A nanobody on the cell division protein BolA: side chains at a modelled interface

Arg67 is the most distinctive residue of this site: a long, positively charged side chain on a strand of the target, with greasy Met66 and Leu69 close by in sequence. A binder that settles here has to cover hydrophobic surface and also deal with that charge. The target is the cell division protein BolA from a Gammaproteobacteria bacterium, and the binder is a nanobody, a single antibody domain that makes most of its contacts through three loops, CDR1, CDR2 and CDR3. Read every structure and every effect on binding below as computed from models, not measured. Residues are numbered sequentially along each chain shown.

Target sequence: MKDEIVTALKTAFPDANIDLELSGNRAELAIVSSAFAGLARVRRQQAVYACIQQFIADGSLHAVTMRVLTPDEARAG

Starting nanobody sequence: QVQLVESGGGLVQAEGSLRLSCLVSGDGFSISILGWYRQAPGKQREFVARILGRRNIYYADSVRGRFTISKDNSKKTLYLQMGSLQPEDTAVYYCRLVDDGDYWGQGTQVTVSS

The two are predicted to dock like this:
Amino acid sequence: MKDEIVTALKTAFPDANIDLELSGNRAELAIVSSAFAGLARVRRQQAVYACIQQFIADGSLHAVTMRVLTPDEARAG
Amino acid sequence: QVQLVESGGGLVQAEGSLRLSCLVSGDGFSISILGWYRQAPGKQREFVARILGRRNIYYADSVRGRFTISKDNSKKTLYLQMGSLQPEDTAVYYCRLVDDGDYWGQGTQVTVSS
């Protein structure tokens, strides 16, 4: 399941640096992508959710906590 | 609410090694930006190292090659392995966590004697 989730995210965000930790049906996700530039946090989160919606819909994931940053934001801290 | 507690500071001779730990209570450890900063007497607090996830790691030029930042998500603990210590590394070292908030520990003193 983890590999499938990462593959879905890489397909949508090919430049992304992805850190995913799964605990049962809960996920903690850090994703760094230039694609988020110019997007508000909510829009970034919506774009990420769209990529993994299939896993939420079939019950594989129940809760996803995410940090969605551009490379510049990740560098600045 | 997030609380950070540093430990592992102390007195060490030049060229020695020391490992700092930062125990984090609260949620969000695995996906937060975590870092180490330091402040020497009479100087401004300066960046030392930062980690996001497992792969986004950044160091100040003055410590690159000598210090290693790491973390253990299961223990909610951030580490700083300090090697080849010099007297100019003497400072109070602070742990920092950034998510929606910005949290600092109280600091741990590192003193490097010549």

In the starting model, CDR1 places Ile31 against target residues Glu28, Leu29, Ala30, Thr65 and Met66, and Ile33 against Leu69 and Gly77. Ser30 hydrogen-bonds to Glu28. In CDR2, Arg50 hydrogen-bonds to the backbone of Arg75, Leu52 packs on Ala30, Arg54 forms a salt bridge with Glu21, Asn56 hydrogen-bonds to Asn17, and Tyr58 packs on Arg75. Framework residue Asn73 hydrogen-bonds to Glu21. In CDR3, Asp100 forms salt bridges with Arg41 and Arg67. This is the first baseline. Each design below is compared with the baseline of its moment, and replaces it only if predicted to bind better.

The first design carries Gly53→Phe, in CDR2. The edit is predicted to weaken binding. In the baseline, Gly53 only grazes the target's Asp19; with phenylalanine, the model gives no dependable placement. A likely reason is size, since a bulky aromatic ring replaces a residue with no side chain. The baseline stays.

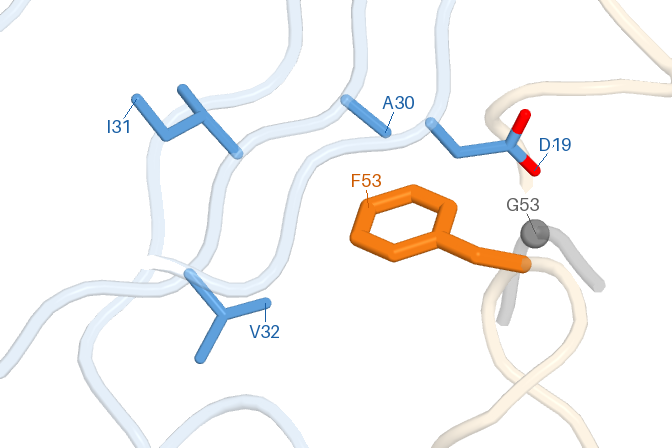
Binder edit Gly53→Phe near target residues Asp19, Ala30, Ile31 and Val32, with the old side chain gray, the new one orange and the target blue. Only one of the repeated predictions is pictured each time, with dashes for its possible hydrogen bonds; only those that persist from model to model count as bonds in the text.

The next design combines Arg54→Gln in CDR2 with Asp100→Ser in CDR3. Together they are predicted to leave binding about unchanged. Arg54 had a salt bridge with Glu21 and a backbone hydrogen bond to Asp19, while Asp100 had its salt bridges with Arg41 and Arg67. Both new side chains are uncharged, so neither can form a salt bridge, which suggests that these charge pairs add little overall. The variant's pose is uncertain, however, and the baseline is kept.

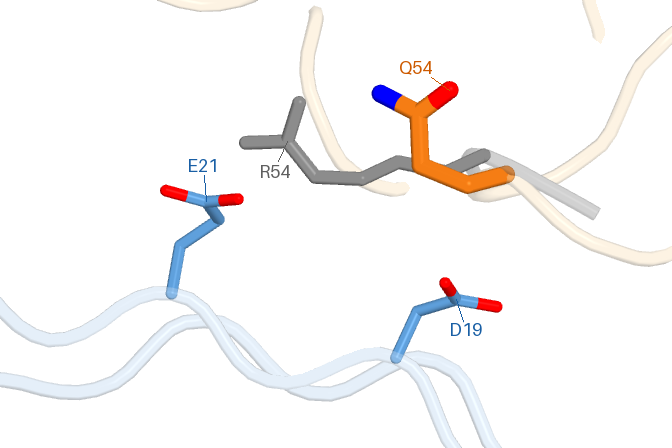
Binder edit Arg54→Gln beside target residues Asp19 and Glu21.

Tyr58→Ala, at the far end of CDR2, is predicted to diminish binding. Tyr58 lies against the target's Arg75 in the baseline, and the alanine variant has no reliable pose. Alanine is much smaller and has no aromatic ring, so the loss of that packing surface probably matters. The baseline does not change.

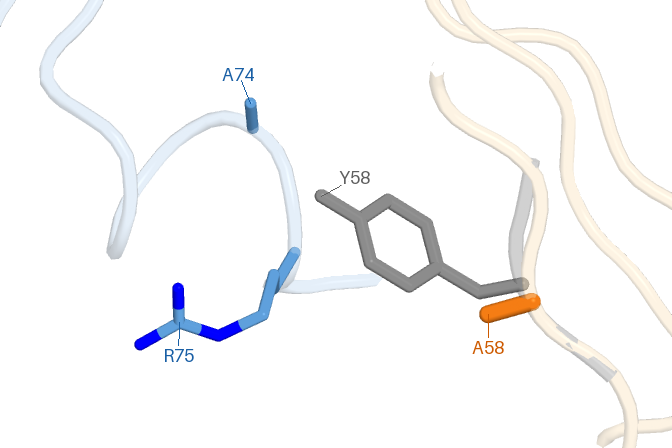
Binder edit Tyr58→Ala beside target residues Ala74 and Arg75.

Another design pairs Leu52→Tyr in CDR2 with Asp100→Gln in CDR3. The pair is predicted to weaken binding. Leu52 packs on Ala30, and Asp100 pairs with Arg41 and Arg67; neither replacement is placed with confidence. Tyrosine is larger and more polar than leucine, which may suit the space near Ala30 poorly, but the two edits came together and their effects cannot be separated. The baseline stands.

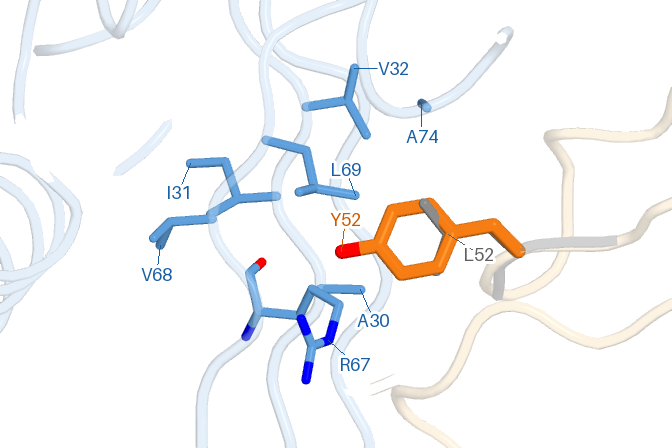
Binder edit Leu52→Tyr, laid onto the baseline's pose, near target residues Ala30, Ile31, Val32, Arg67, Val68, Leu69 and Ala74.

Asp99→Gly, in CDR3, is predicted to strengthen binding. Asp99 merely skims Arg67 in the baseline, whereas Gly99 makes a backbone hydrogen bond to it. Asp100 gives up its salt bridge with Arg41 but keeps the one with Arg67. Glycine has no side chain, so the loop may be able to come closer to the target here. This design becomes the new baseline.

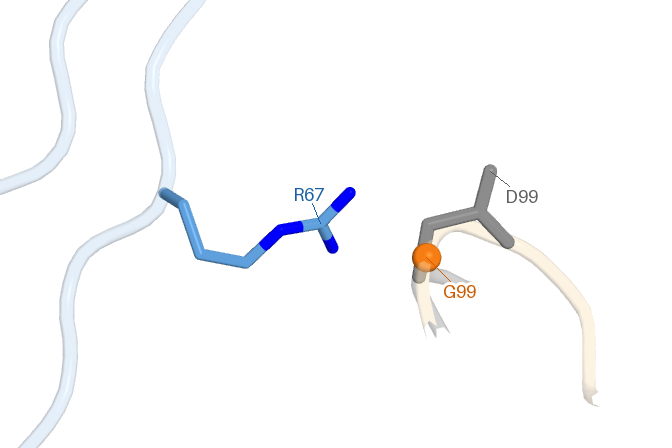
Binder edit Asp99→Gly beside target residue Arg67.

From that baseline, a design takes Tyr58→His in CDR2 and Gly99→Glu in CDR3. Binding is predicted to diminish greatly. The baseline has Tyr58 packed on Arg75 and Gly99 bonded through its backbone to Arg67, and the variant keeps no trustworthy pose. A glutamate would carry a charge opposite to Arg67's, so charge alone does not account for the loss, and the pair does not show which edit is responsible. The baseline is retained.

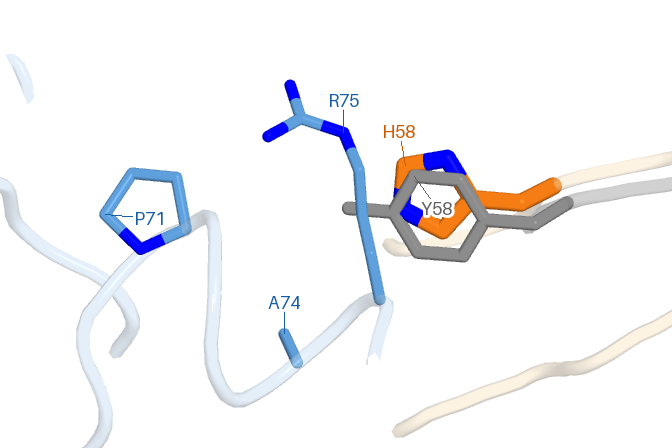
Binder edit Tyr58→His near target residues Pro71, Ala74 and Arg75.

Tyr58→Trp, a single edit at the same CDR2 position, is predicted to hold binding about level. Tyrosine packs on Arg75; tryptophan packs on Arg75 and on neighbouring Ala74. Both side chains are large and aromatic, which probably explains why one can stand in for the other. With no predicted gain, tyrosine remains in the baseline.

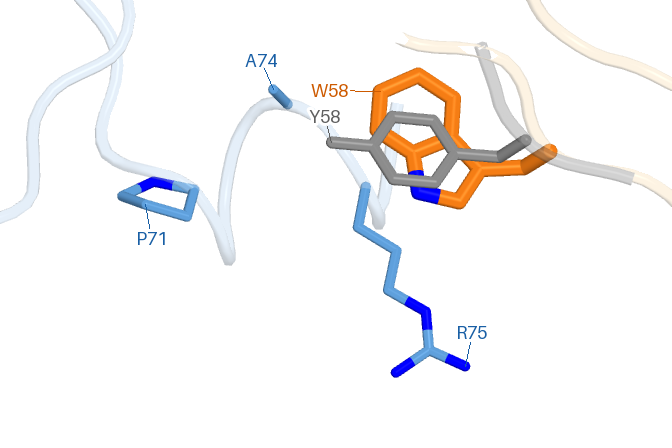
Binder edit Tyr58→Trp near target residues Pro71, Ala74 and Arg75.

In the design with Arg50→Gln, at the start of CDR2, predicted binding is again about the same. Arg50 hydrogen-bonds to the backbone of Arg75 and Ala76 and packs on Gly77. Gln50 hydrogen-bonds to the backbone of Ala74 and Ala76 and packs on Arg75. Around it, Ile33 moves its packing from Gly77 to Ala74 and Ala76, and Gly99 loses its hydrogen bond to Arg67. Glutamine is polar but uncharged, so hydrogen bonding seems to matter more here than positive charge. The baseline keeps its arginine.

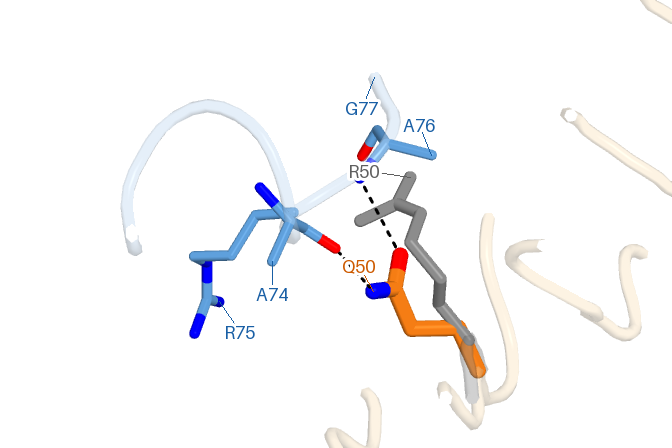
Binder edit Arg50→Gln near target residues Ala74, Arg75, Ala76 and Gly77.

Asp100→Glu, in CDR3, is predicted to make little difference to binding. Asp100 forms a salt bridge with Arg67, and the glutamate, with the same charge on a longer side chain, settles into no lasting contact with the target. Since predicted binding survives without it, this salt bridge is probably a minor contributor. The baseline is unchanged.

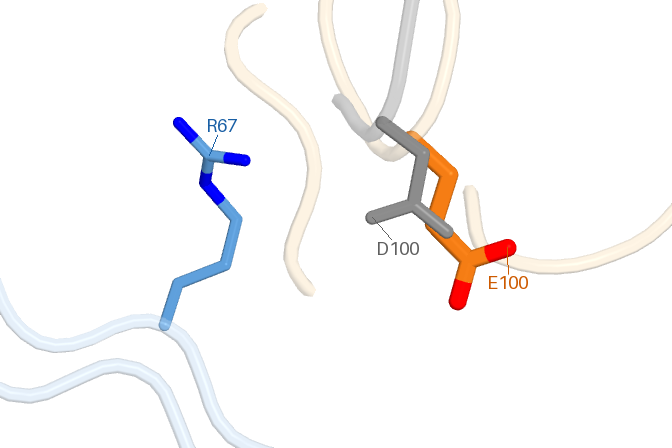
Binder edit Asp100→Glu beside target residue Arg67.

A further design joins Ile31→Leu in CDR1 to Asn56→His in CDR2. Together they are predicted to weaken binding severely. Ile31 packs on Glu28, Leu29, Ala30, Thr65, Met66 and Arg67, while Asn56 hydrogen-bonds to Asn17 and packs on Val32. No convincing pose remains. Leucine is as greasy as isoleucine but differently shaped, and histidine is bulkier than asparagine; either change could be at fault. The baseline carries on.

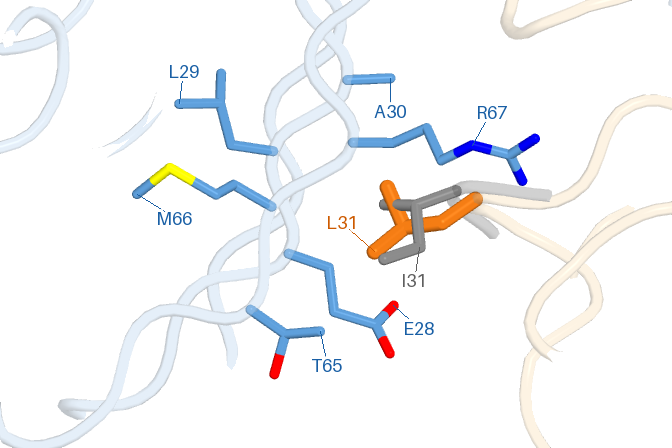
Binder edit Ile31→Leu among target residues Glu28, Leu29, Ala30, Thr65, Met66 and Arg67.

With Leu52→Ile, in the middle of CDR2, binding is predicted to stay about where it was. In this baseline Leu52 makes only light contact with Asp19, Ala30, Val32, Leu69 and Ala74, and Ile52 packs on Leu69 and Ala74. The two side chains are alike in size and greasiness, a plausible reason for the even result. Leucine stays in the baseline.

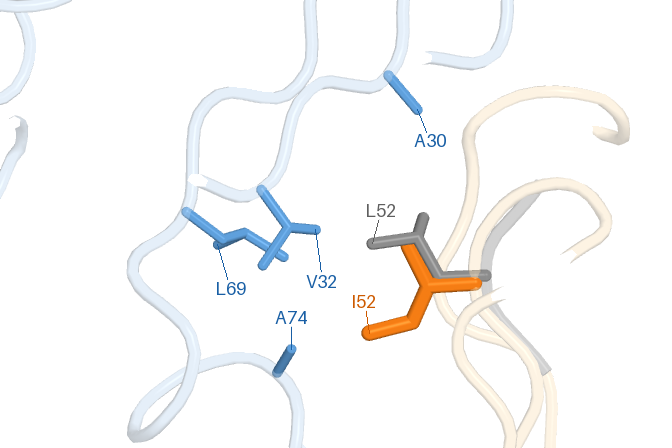
Binder edit Leu52→Ile near target residues Ala30, Val32, Leu69 and Ala74.

Gly53→Pro returns to the CDR2 glycine, and it is predicted to diminish binding greatly. Gly53 has only a slight touch on Asp19, so lost contacts do not explain so large an effect. Proline is rigid where glycine is flexible, and the loop may not tolerate that; the variant has no secure pose. The baseline remains.

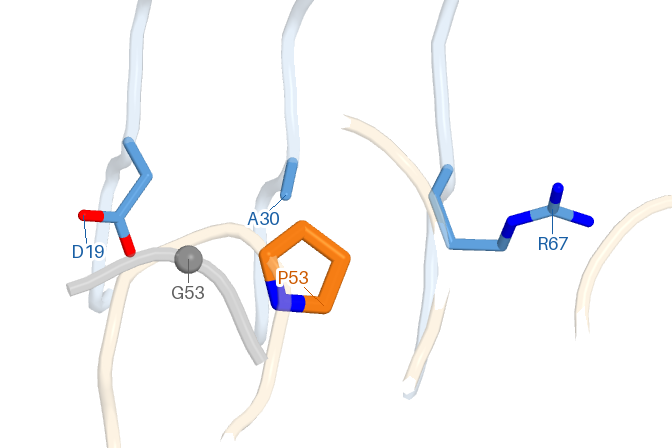
Binder edit Gly53→Pro, laid onto the baseline's pose, near target residues Asp19, Ala30 and Arg67.

Leu52→Asn, also in CDR2, is predicted to weaken binding by a wide margin. Leu52 sits lightly among Asp19, Ala30, Val32, Leu69 and Ala74, most of them nonpolar, and the model cannot place the asparagine with any assurance. A polar side chain is probably a poor match for such surroundings. The baseline holds.

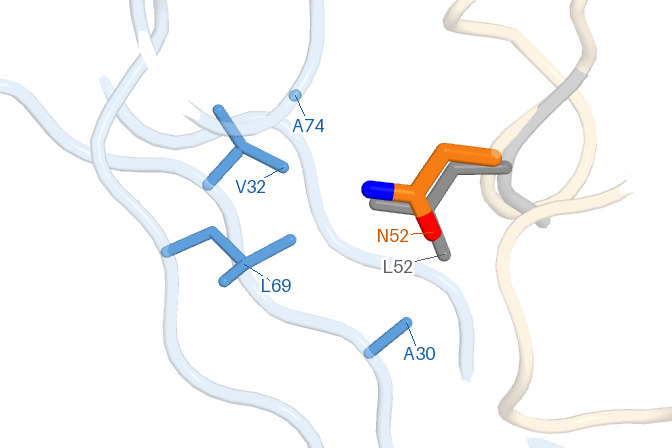
Binder edit Leu52→Asn, laid onto the baseline's pose, near target residues Ala30, Val32, Leu69 and Ala74.

Ile31→Thr changes the central CDR1 residue by itself. It is predicted to weaken binding drastically. Isoleucine's packing on Glu28, Leu29, Ala30, Thr65, Met66 and Arg67 has no dependable counterpart in the variant. Threonine is smaller and more polar, so it likely covers this surface less well. Isoleucine stays in the baseline.

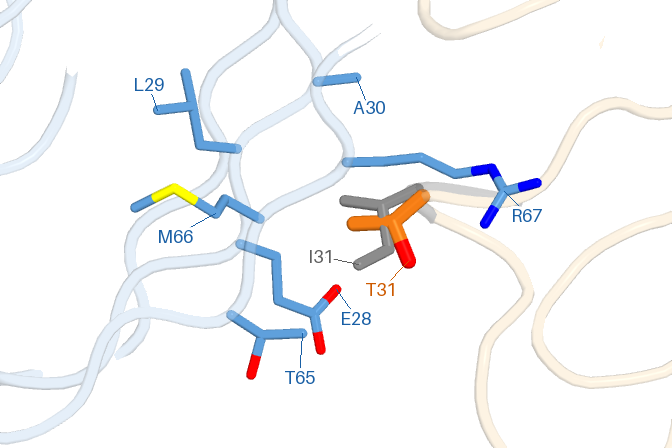
Binder edit Ile31→Thr among target residues Glu28, Leu29, Ala30, Thr65, Met66 and Arg67.

One design couples Arg54→Tyr in CDR2 with Val98→Leu in CDR3. The two are predicted to boost binding greatly. Arg54 had a salt bridge with Glu21 and sat close to Lys2, which has the same charge; Tyr54 gives up the salt bridge but keeps the backbone hydrogen bond to Asp19. Val98 had no steady contact, whereas Leu98 packs on Gly77. Gly99 loses its hydrogen bond to Arg67. Leucine's larger greasy side chain may contribute, but no variant separates the two edits. Both enter the new baseline.

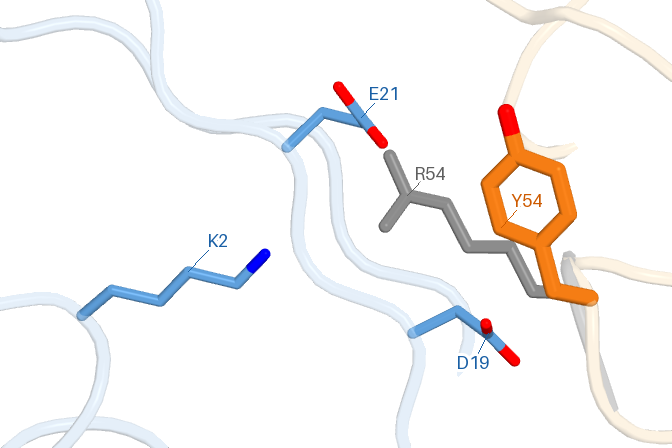
Binder edit Arg54→Tyr near target residues Lys2, Asp19 and Glu21.

Arg55→Leu, the neighbouring CDR2 position, is predicted to strengthen binding further. Arg55 packs on Asp19, and Leu55 packs on both Asn17 and Asp19. An uncharged, greasy side chain may simply be easier to bury here than arginine. The edit joins the baseline.

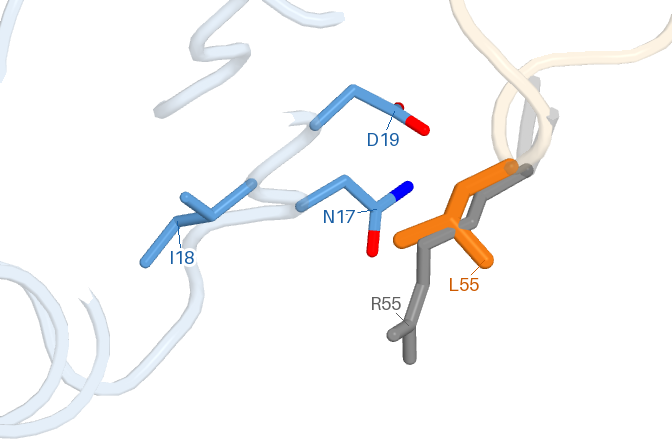
Binder edit Arg55→Leu near target residues Asn17, Ile18 and Asp19.

A design with Leu52→Lys and Tyr58→Glu, both in CDR2, is predicted to diminish binding severely. Leu52 packs on Ala30 and Tyr58 on Ala74 and Arg75; neither new side chain has a credible placement. Both edits put a charge where an uncharged side chain had packed, which may be the trouble, though their shares cannot be told apart. The baseline stays as it was.

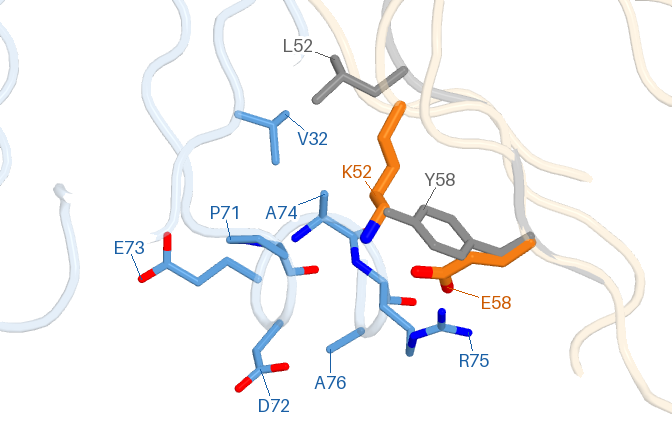
Binder edits Leu52→Lys and Tyr58→Glu, laid onto the baseline's pose, near target residues Val32, Pro71, Asp72, Glu73, Ala74, Arg75 and Ala76.

The best design overall is therefore the one completed by Arg55→Leu. It differs from the start by Asp99→Gly, Arg54→Tyr, Val98→Leu and Arg55→Leu, and its predicted binding is far better than the starting design's.

Best nanobody sequence: QVQLVESGGGLVQAEGSLRLSCLVSGDGFSISILGWYRQAPGKQREFVARILGYLNIYYADSVRGRFTISKDNSKKTLYLQMGSLQPEDTAVYYCRLLGDGDYWGQGTQVTVSS

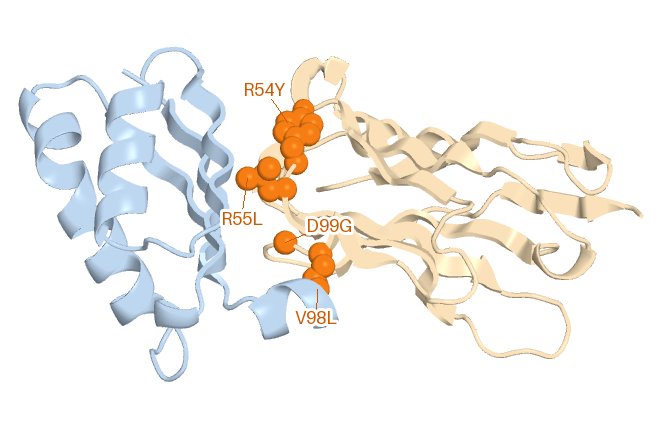
The whole complex, with the target pale blue, the nanobody pale orange and the side chains that differ from the start shown as orange spheres.

What does this target want from a binder? The predictions favor a greasy anchor in CDR1: isoleucine at 31, facing Glu28 through Arg67. Threonine there is predicted to be very costly, and leucine looks risky, though it was tried only alongside a change at Asn56. At 52, leucine or isoleucine is favored; asparagine is strongly disfavored, and tyrosine and lysine did poorly in pairs. Position 58 calls for a large aromatic, tyrosine or tryptophan, against Ala74 and Arg75. Position 50 needs a side chain that can hydrogen-bond to the backbone around Ala74 to Ala76, and glutamine is predicted to serve about as well as arginine. Position 53 should remain glycine.

Near Asn17 and Asp19, leucine at 55 is favored over arginine. Tyrosine at 54 and leucine at 98 are favored as a pair, with their separate shares unknown. Glycine at 99 is favored over aspartate, but its hydrogen bond to Arg67 cannot be the whole reason, because the best design lacks that bond. Arg67 invites a salt bridge from Asp100, yet the predictions suggest it is optional. Ser30, Ile33 and Asn73 also make contacts in the best model, but no edit tested them. The main things to avoid are polar or charged side chains at the greasy positions, loss of the aromatic at 58, and any side chain at 53.